Biochemist: A leucine on the target sits among several hydrophobic side chains of our 65-residue minibinder. The target is a Streptomyces DNA primase/polymerase bifunctional N-terminal domain-containing protein.

The target sequence is: MTKRGVEWLAAAADNPGECRQVWADDPRMPVLVQTGRLFDVVSVDQRLGTEMFDRLRLSGMPFGPSVIDRRAQRVGFFLGSGSHEPFTRQLQRETESPPSFRYLGEGCAVVVPGPIPLSDDRYQWLRAPTRRPEANPLRPVALATALVASAELLARIDRFDEQYPTPYAAVADLTDETDH

The starting binder is: MDEVIEEMIDALSLFLISRNPEEKAEALEEKIEDARNKKELSEKQEYFVRMFMEFLDEYEENRKN

Folding the sequences together gives this model.
């Protein structure tokens, strides 16, 4: 994480100077920061969030910082403030049954990892902030699209597993060229 | 919703879900260029065209890494 990334996160704390001092003393310390003013966060369960992260990263799509809470098994995706309406609008365009998520905006807060977490820490950056992200309404559009696509993939996998409940049945199906 | 903006968002959605995003990036670039070349873009349309160009520029930069 860069100096600009630290400044951006600390500016969202109740006391930015205190936040920066906490991290100067212990760069592993997770800190609670306010959402809604400088950034919003979309929080999803870890399975969905991991699929979304992999999809966005491997495709090279622009997306914001991302955090994992390993104990709660959740992933948070950072968006510019004011992203709630374009995110929600895109979800409605993509599906009538959006998957479960939490939108953390004004009046909410999120726990962020410190600048230098250890690999086994509860809170970890999947993608650490390097600077204040540019406000671009297409980032919430891209995130909502990835969310729906990832949820549909996972639902398809779950339906396949229900039809072929053993690993051997799933493997046999994958090796039977006439069925797929 | 503005038809020009909706067409660009539809092209973006196809790009985002594609297994071959490089081909879809070319299609998205064509949609953006078509929108840029329209002579009577509203202020909102011009803003979105610029946002699409910045988004695609970032995508191209990410591919270099």
């Amino acid at each position: 994480m860069t100096k600009r990334g630290v400044e951006w996160l600390a500016a969202a704390a109740d006391n930015p100077g205190e936040c920066r001092q906490v991290w100067a003393d212990d760069p592993r310390m997770p800190v609670l920061v306010q959402t809604g003013r400088l950034f919003d966060v979309v929080s999803v369960d870890q399975r969905l969030g991991t699929e979304m992260f992999d999809r966005l990263r491997l495709s090279g799509m622009p997306f914001g910082p991302s955090v994992i809470d390993r104990r709660a098994q959740r992933v948070g995706f950072f968006l510019g403030s004011g992203s709630h309406e374009p995110f929600t609008r895109q979800l409605q365009r993509e599906t009538e049954s959006p998957p479960s998520f939490r939108y953390l905006g004004e009046g909410c807060a999120v726990v962020v990892p410190g600048p230098i977490p250890l690999s086994d820490d509860r809170y970890q950056w999947l993608r650490a902030p390097t600077r204040r992200p540019e406000a671009n309404p297409l980032r919430p559009v891209a995130l909502a699209t990835a969310l729906v696509a990832s949820a549909e993939l996972l639902a398809r996998i779950d339906r396949f597993d229900e039809q072929y409940p053993t690993p051997y049945a799933a493997v046999a199906d994958l090796t039977d060229e006439t069925d797929h | 919703m503005d038809e020009v903006i909706e067409e660009m968002i539809d092209a973006l959605s196809l790009f985002l879900i594609s297994r071959n995003p490089e081909e879809k990036a070319e299609a998205l670039e064509e949609k953006i260029e078509d929108a840029r070349n329209k002579k009577e873009l509203s202020e909102k349309q011009e803003y979105f065209v610029r946002m699409f160009m910045e988004f695609l520029d970032e995508y191209e930069e990410n591919r270099k890494n």

Structural biologist: That is Leu138, met by binder helices 1 and 3. Every structure and effect on binding here is computed, not measured.

Biochemist: Binder Asp10 forms a salt bridge with target Arg93. Would aspartate 10 to isoleucine count as affinity-maturing?

Structural biologist: No, predicted affinity stays flat. Isoleucine only grazes Arg93, so this bridge seems dispensable, perhaps because binder Glu6 also pairs with that arginine. The starting design remains our reference, the best so far.

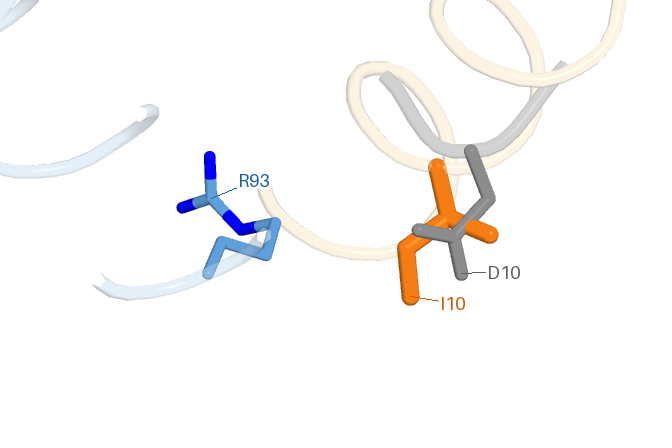
Aspartate 10 to isoleucine beside target Arg93, with the old side chain gray, the new one orange and target residues blue. Each close-up shows one of several predicted models, with close polar atoms joined by dashes; the text follows the consensus of the predictions, so the two can differ.

Biochemist: Binder Met51 lies against target Asn136, Pro137 and Leu138, with a backbone hydrogen bond to Asn136. Explain what methionine 51 to threonine does.

Structural biologist: It impairs predicted binding. The candidate cannot be placed reliably, so its contacts are unknown, but short, branched threonine may fail to span that patch.

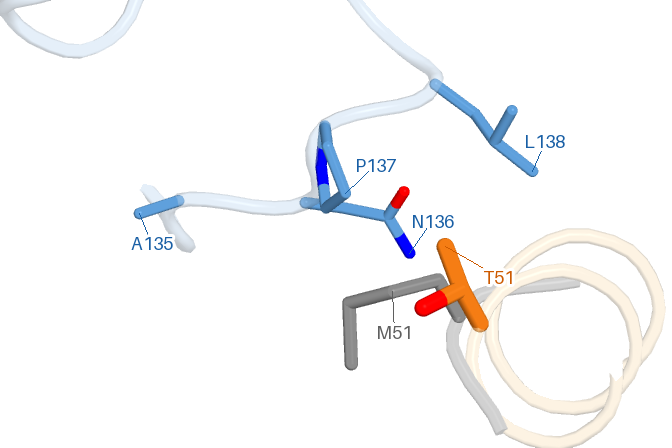
Methionine 51 to threonine, with target Asn136, Pro137 and Leu138.

Biochemist: Binder Glu58 touches target Pro62 and pairs with Arg139. Does glutamate 58 to leucine weaken or strengthen association?

Structural biologist: It weakens it in the prediction. No trustworthy arrangement emerges, so I can only infer that losing the charge opposite Arg139 is costly.

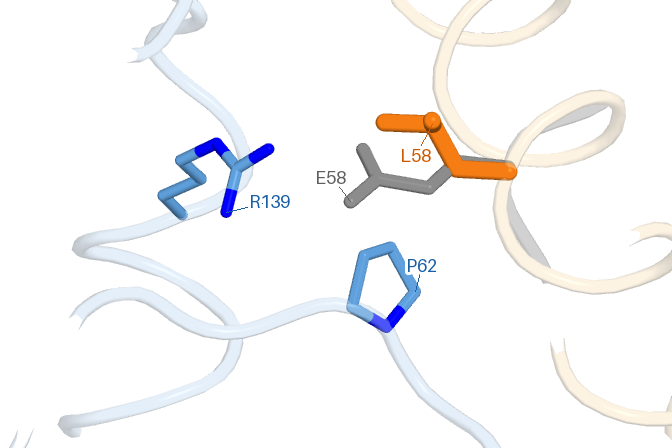
Glutamate 58 to leucine, with target Pro62 and Arg139.

Biochemist: Binder Leu16, in helix 1, contacts target Met61, Ala142 and Thr145. What does leucine 16 to valine do?

Structural biologist: It greatly strengthens predicted binding, and this candidate becomes the reference. Valine keeps Ala142 and Thr145 but drops Met61. A smaller side chain may sit more comfortably against the target helix, though the contacts alone don't explain so large a gain.

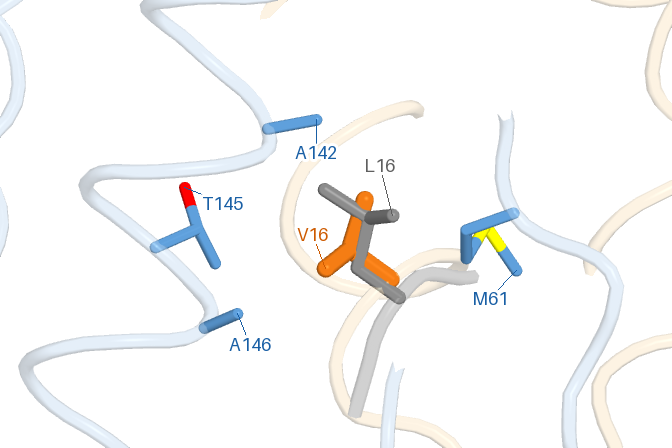
Leucine 16 to valine, with target Met61, Ala142, Thr145 and Ala146.

Biochemist: Lys39, in a binder loop, has no stable contact with the target. Would lysine 39 to tyrosine mature affinity?

Structural biologist: No, computed affinity is about the same. Tyrosine finds no partner either. Elsewhere binder Ile9 picks up contact with target Arg93, to no evident benefit.

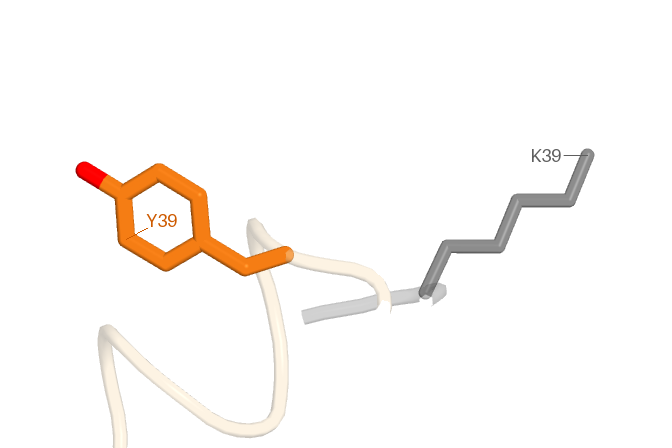
Lysine 39 to tyrosine, with the old binder overlaid on the new pose and no target residue close enough to draw.

Biochemist: Binder Tyr47, in helix 3, rests on target Pro137. Explain the effect of tyrosine 47 to phenylalanine.

Structural biologist: It leaves modelled binding unchanged. The ring still meets Pro137, suggesting that the hydroxyl adds little.

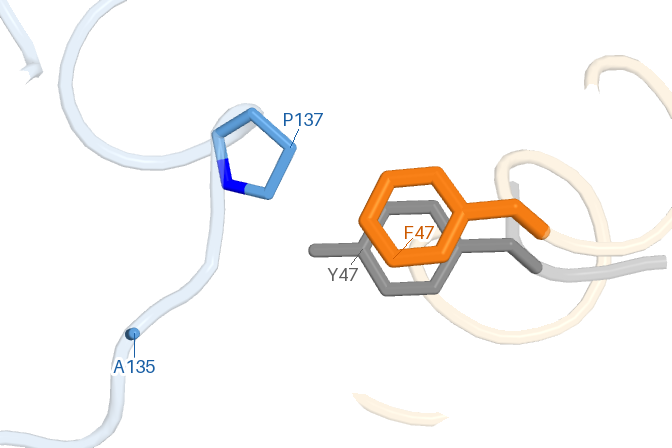
Tyrosine 47 to phenylalanine, with target Ala135 and Pro137.

Biochemist: Binder Phe55 touches target Pro62, Leu138 and Ala142. Does phenylalanine 55 to methionine weaken or strengthen association?

Structural biologist: It is predicted to weaken it. Methionine keeps Pro62 and Leu138 and reaches target Asn136 and Arg139, but loses Ala142. Although binder Leu12 gains target Met61, hydrogen bonds vanish from binder Ser13 to target Glu94 and from binder Asn62 to target Gly60. The ring may help seat both helices.

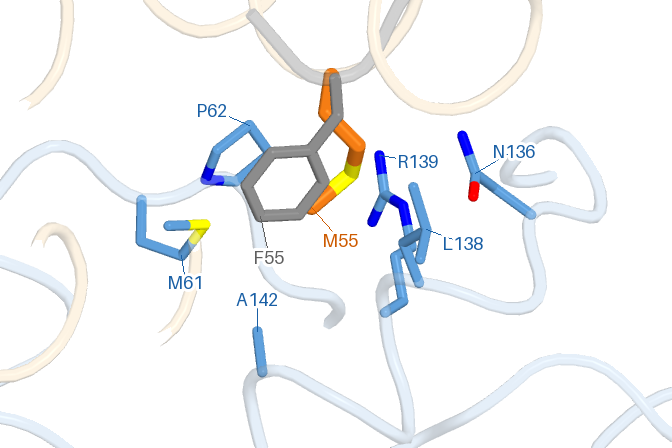
Phenylalanine 55 to methionine, with target Pro62, Asn136, Leu138, Arg139 and Ala142.

Biochemist: Back in helix 1, binder Phe15 leans on target Met61. What does phenylalanine 15 to isoleucine do?

Structural biologist: It weakens computed binding. Isoleucine still touches Met61, but binder Ser13 trades its hydrogen bond to target Glu94 for one to Thr145. Binder Phe55 and Asn62 also lose packing against target Ala142 and Gly60, respectively. Branching near the backbone may shift how the binder sits.

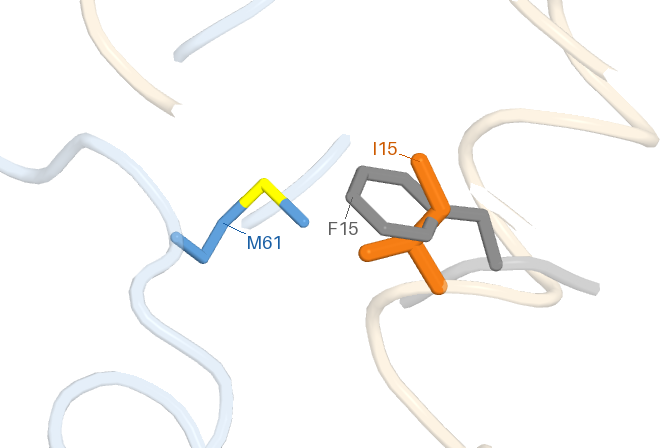
Phenylalanine 15 to isoleucine, with target Met61.

Biochemist: At that same contact with Met61, would phenylalanine 15 to methionine be affinity-maturing?

Structural biologist: Yes, it matures predicted affinity, and joins Val16 in the reference. Methionine keeps the Met61 contact, while binder Ile9 gains target Arg93. A flexible, unbranched chain plausibly adapts to this target loop better than a ring or isoleucine does.

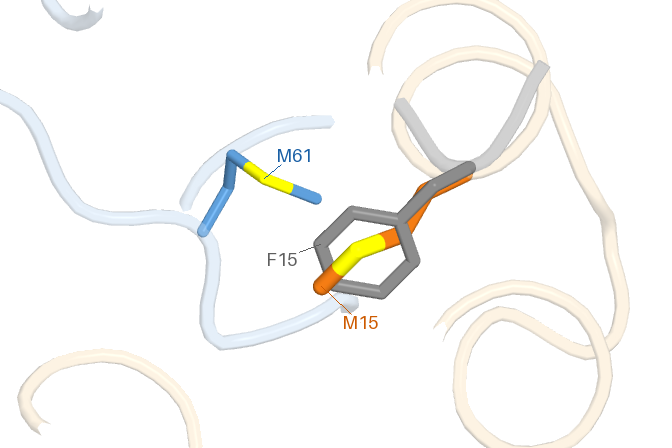
Phenylalanine 15 to methionine, with target Met61.

Biochemist: Binder Glu6 has its salt bridge to target Arg93. Explain what glutamate 6 to aspartate does.

Structural biologist: Expected binding is essentially unchanged. Aspartate preserves the bridge, so the shorter acid apparently reaches well enough.

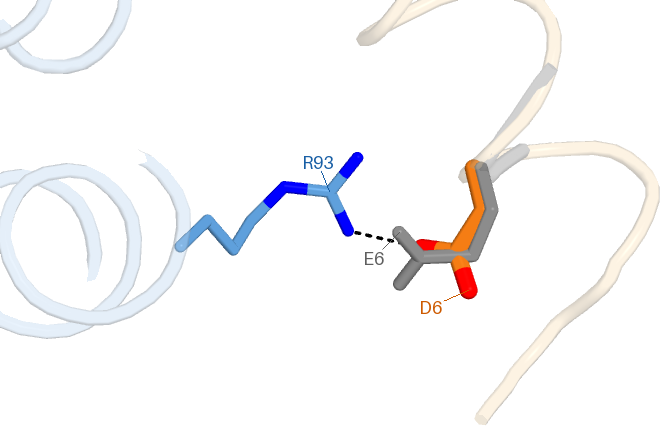
Glutamate 6 to aspartate, with target Arg93.

Biochemist: Binder Glu54, in helix 3, sits near another negative charge, target Glu134. Does glutamate 54 to alanine weaken or strengthen association?

Structural biologist: Neither, by the prediction. Alanine removes the charge and just brushes target Asn136. Any repulsion is probably mild, and the reference keeps its glutamate.

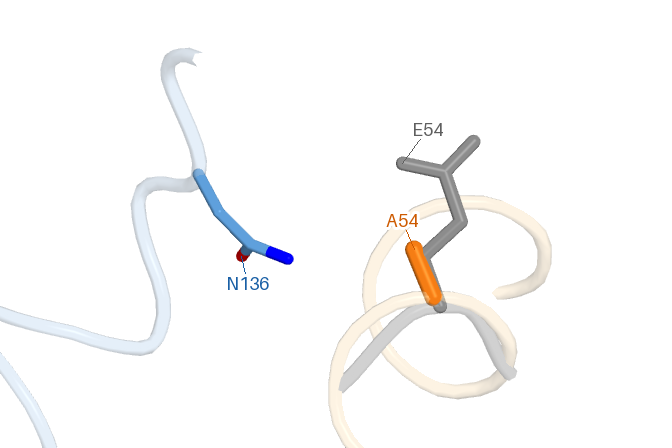
Glutamate 54 to alanine, with target Asn136.

Biochemist: Binder Tyr59 covers target Gly60 and Pro62. What does tyrosine 59 to phenylalanine do?

Structural biologist: Nothing notable; modelled binding holds steady. Phenylalanine keeps both contacts and adds target Met61, while binder Arg63 gains a hydrogen bond to the backbone of target Ser59. The ring seems sufficient, and the added contacts bring no clear advantage.

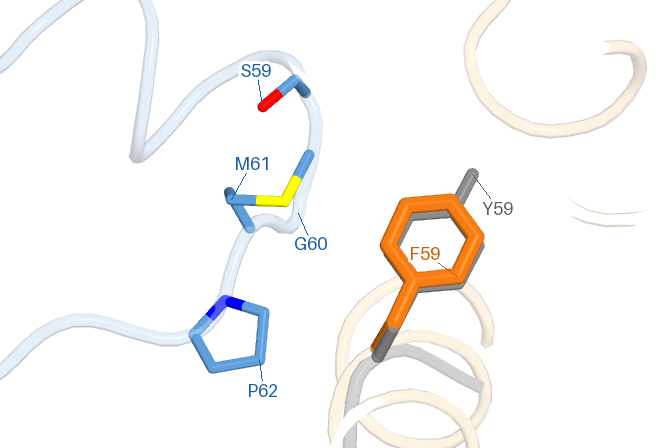
Tyrosine 59 to phenylalanine, with target Ser59, Gly60, Met61 and Pro62.

Biochemist: Binder Glu43, in helix 3, makes no lasting target contact. Would glutamate 43 to aspartate mature affinity?

Structural biologist: No, predicted affinity stays level. Aspartate doesn't engage the target either, which is probably why.

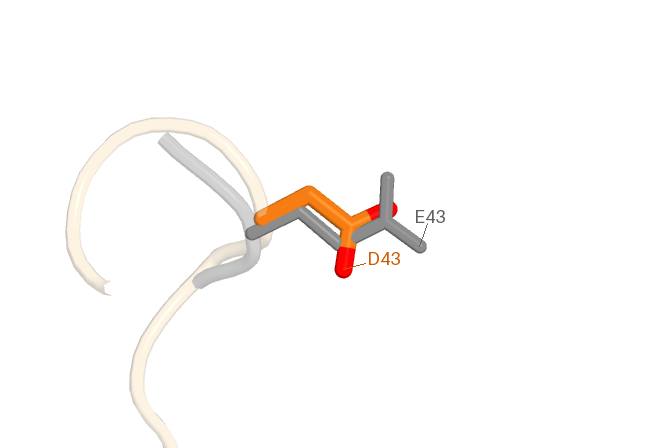
Glutamate 43 to aspartate, with no target residue near enough to draw.

Biochemist: Nearby, binder Gln45 also lacks a consistent target partner. Explain the effect of glutamine 45 to glutamate.

Structural biologist: The substitution leaves computed binding much as it is. The new charge forms no stable contact and presumably lies too far away to matter.

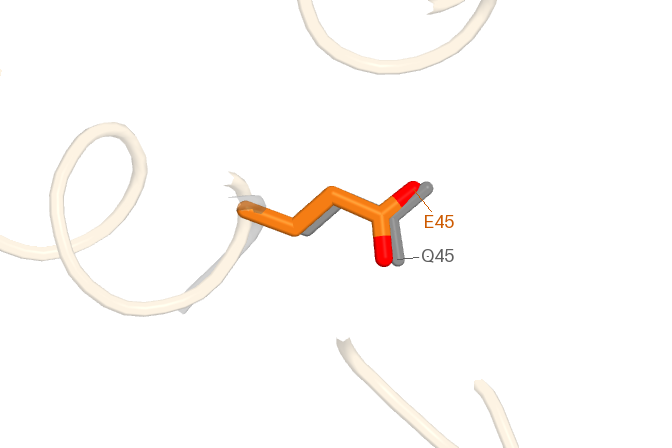
Glutamine 45 to glutamate, with no target residue within drawing range.

Biochemist: In the current reference, binder Phe55 touches target Met61, Pro62, Leu138, Arg139 and Ala142. Does phenylalanine 55 to leucine weaken or strengthen association?

Structural biologist: It sharply weakens predicted association. Leucine retains only Pro62 and Leu138. Binder Ser13 loses its hydrogen bonds to target Gln90 and Glu94, and binder Tyr59 leaves Pro62. New contacts from binder Ile9 and Leu12 to target Val141, and from Leu12 to Met61, don't compensate. As with methionine here, hydrophobicity seems insufficient without the ring's breadth.

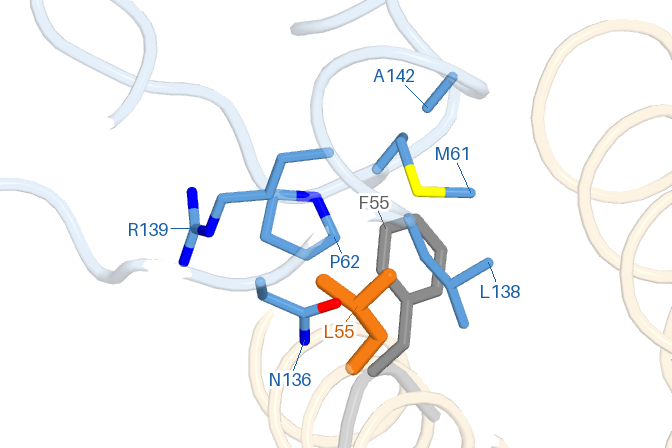
Phenylalanine 55 to leucine, with target Met61, Pro62, Leu138, Arg139 and Ala142.

Biochemist: Which design comes out best overall?

Structural biologist: The one carrying leucine 16 to valine and phenylalanine 15 to methionine, which is predicted to bind far better than the start.

Its sequence is: MDEVIEEMIDALSLMVISRNPEEKAEALEEKIEDARNKKELSEKQEYFVRMFMEFLDEYEENRKN

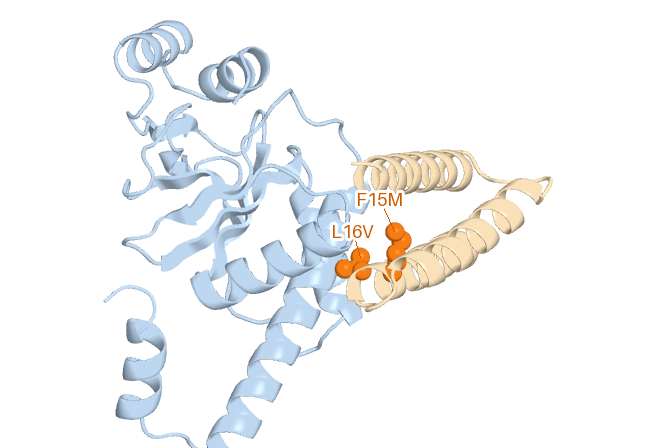
The final complex, with the target pale blue, the binder pale orange and the substituted side chains, Met15 and Val16, as orange spheres.

Biochemist: So what does this target want from a binder?

Structural biologist: The predictions favor hydrophobic cover for target Leu138, supplied by binder Leu12, Phe48, Met51, Phe52 and Phe55. They prefer a broad aromatic ring at binder position 55, a long side chain at 51 and flexible methionine at 15. Position 16 favors compact valine, which in the final complex touches target Met61, Ala142, Thr145 and Ala146.

Around that core, they favor an acid at binder position 58 facing target Arg139. The best design also keeps an acid near target Arg93, and hydrogen bonds from binder Ser13 and Asn62, though no substitution tests those two residues directly.

They disfavor replacing Phe55 with leucine or methionine, putting isoleucine at 15 or threonine at 51, and trading Glu58 for leucine. Removing the hydroxyl of binder Tyr47 or Tyr59, or altering residues that don't reach the target, offers little predicted gain.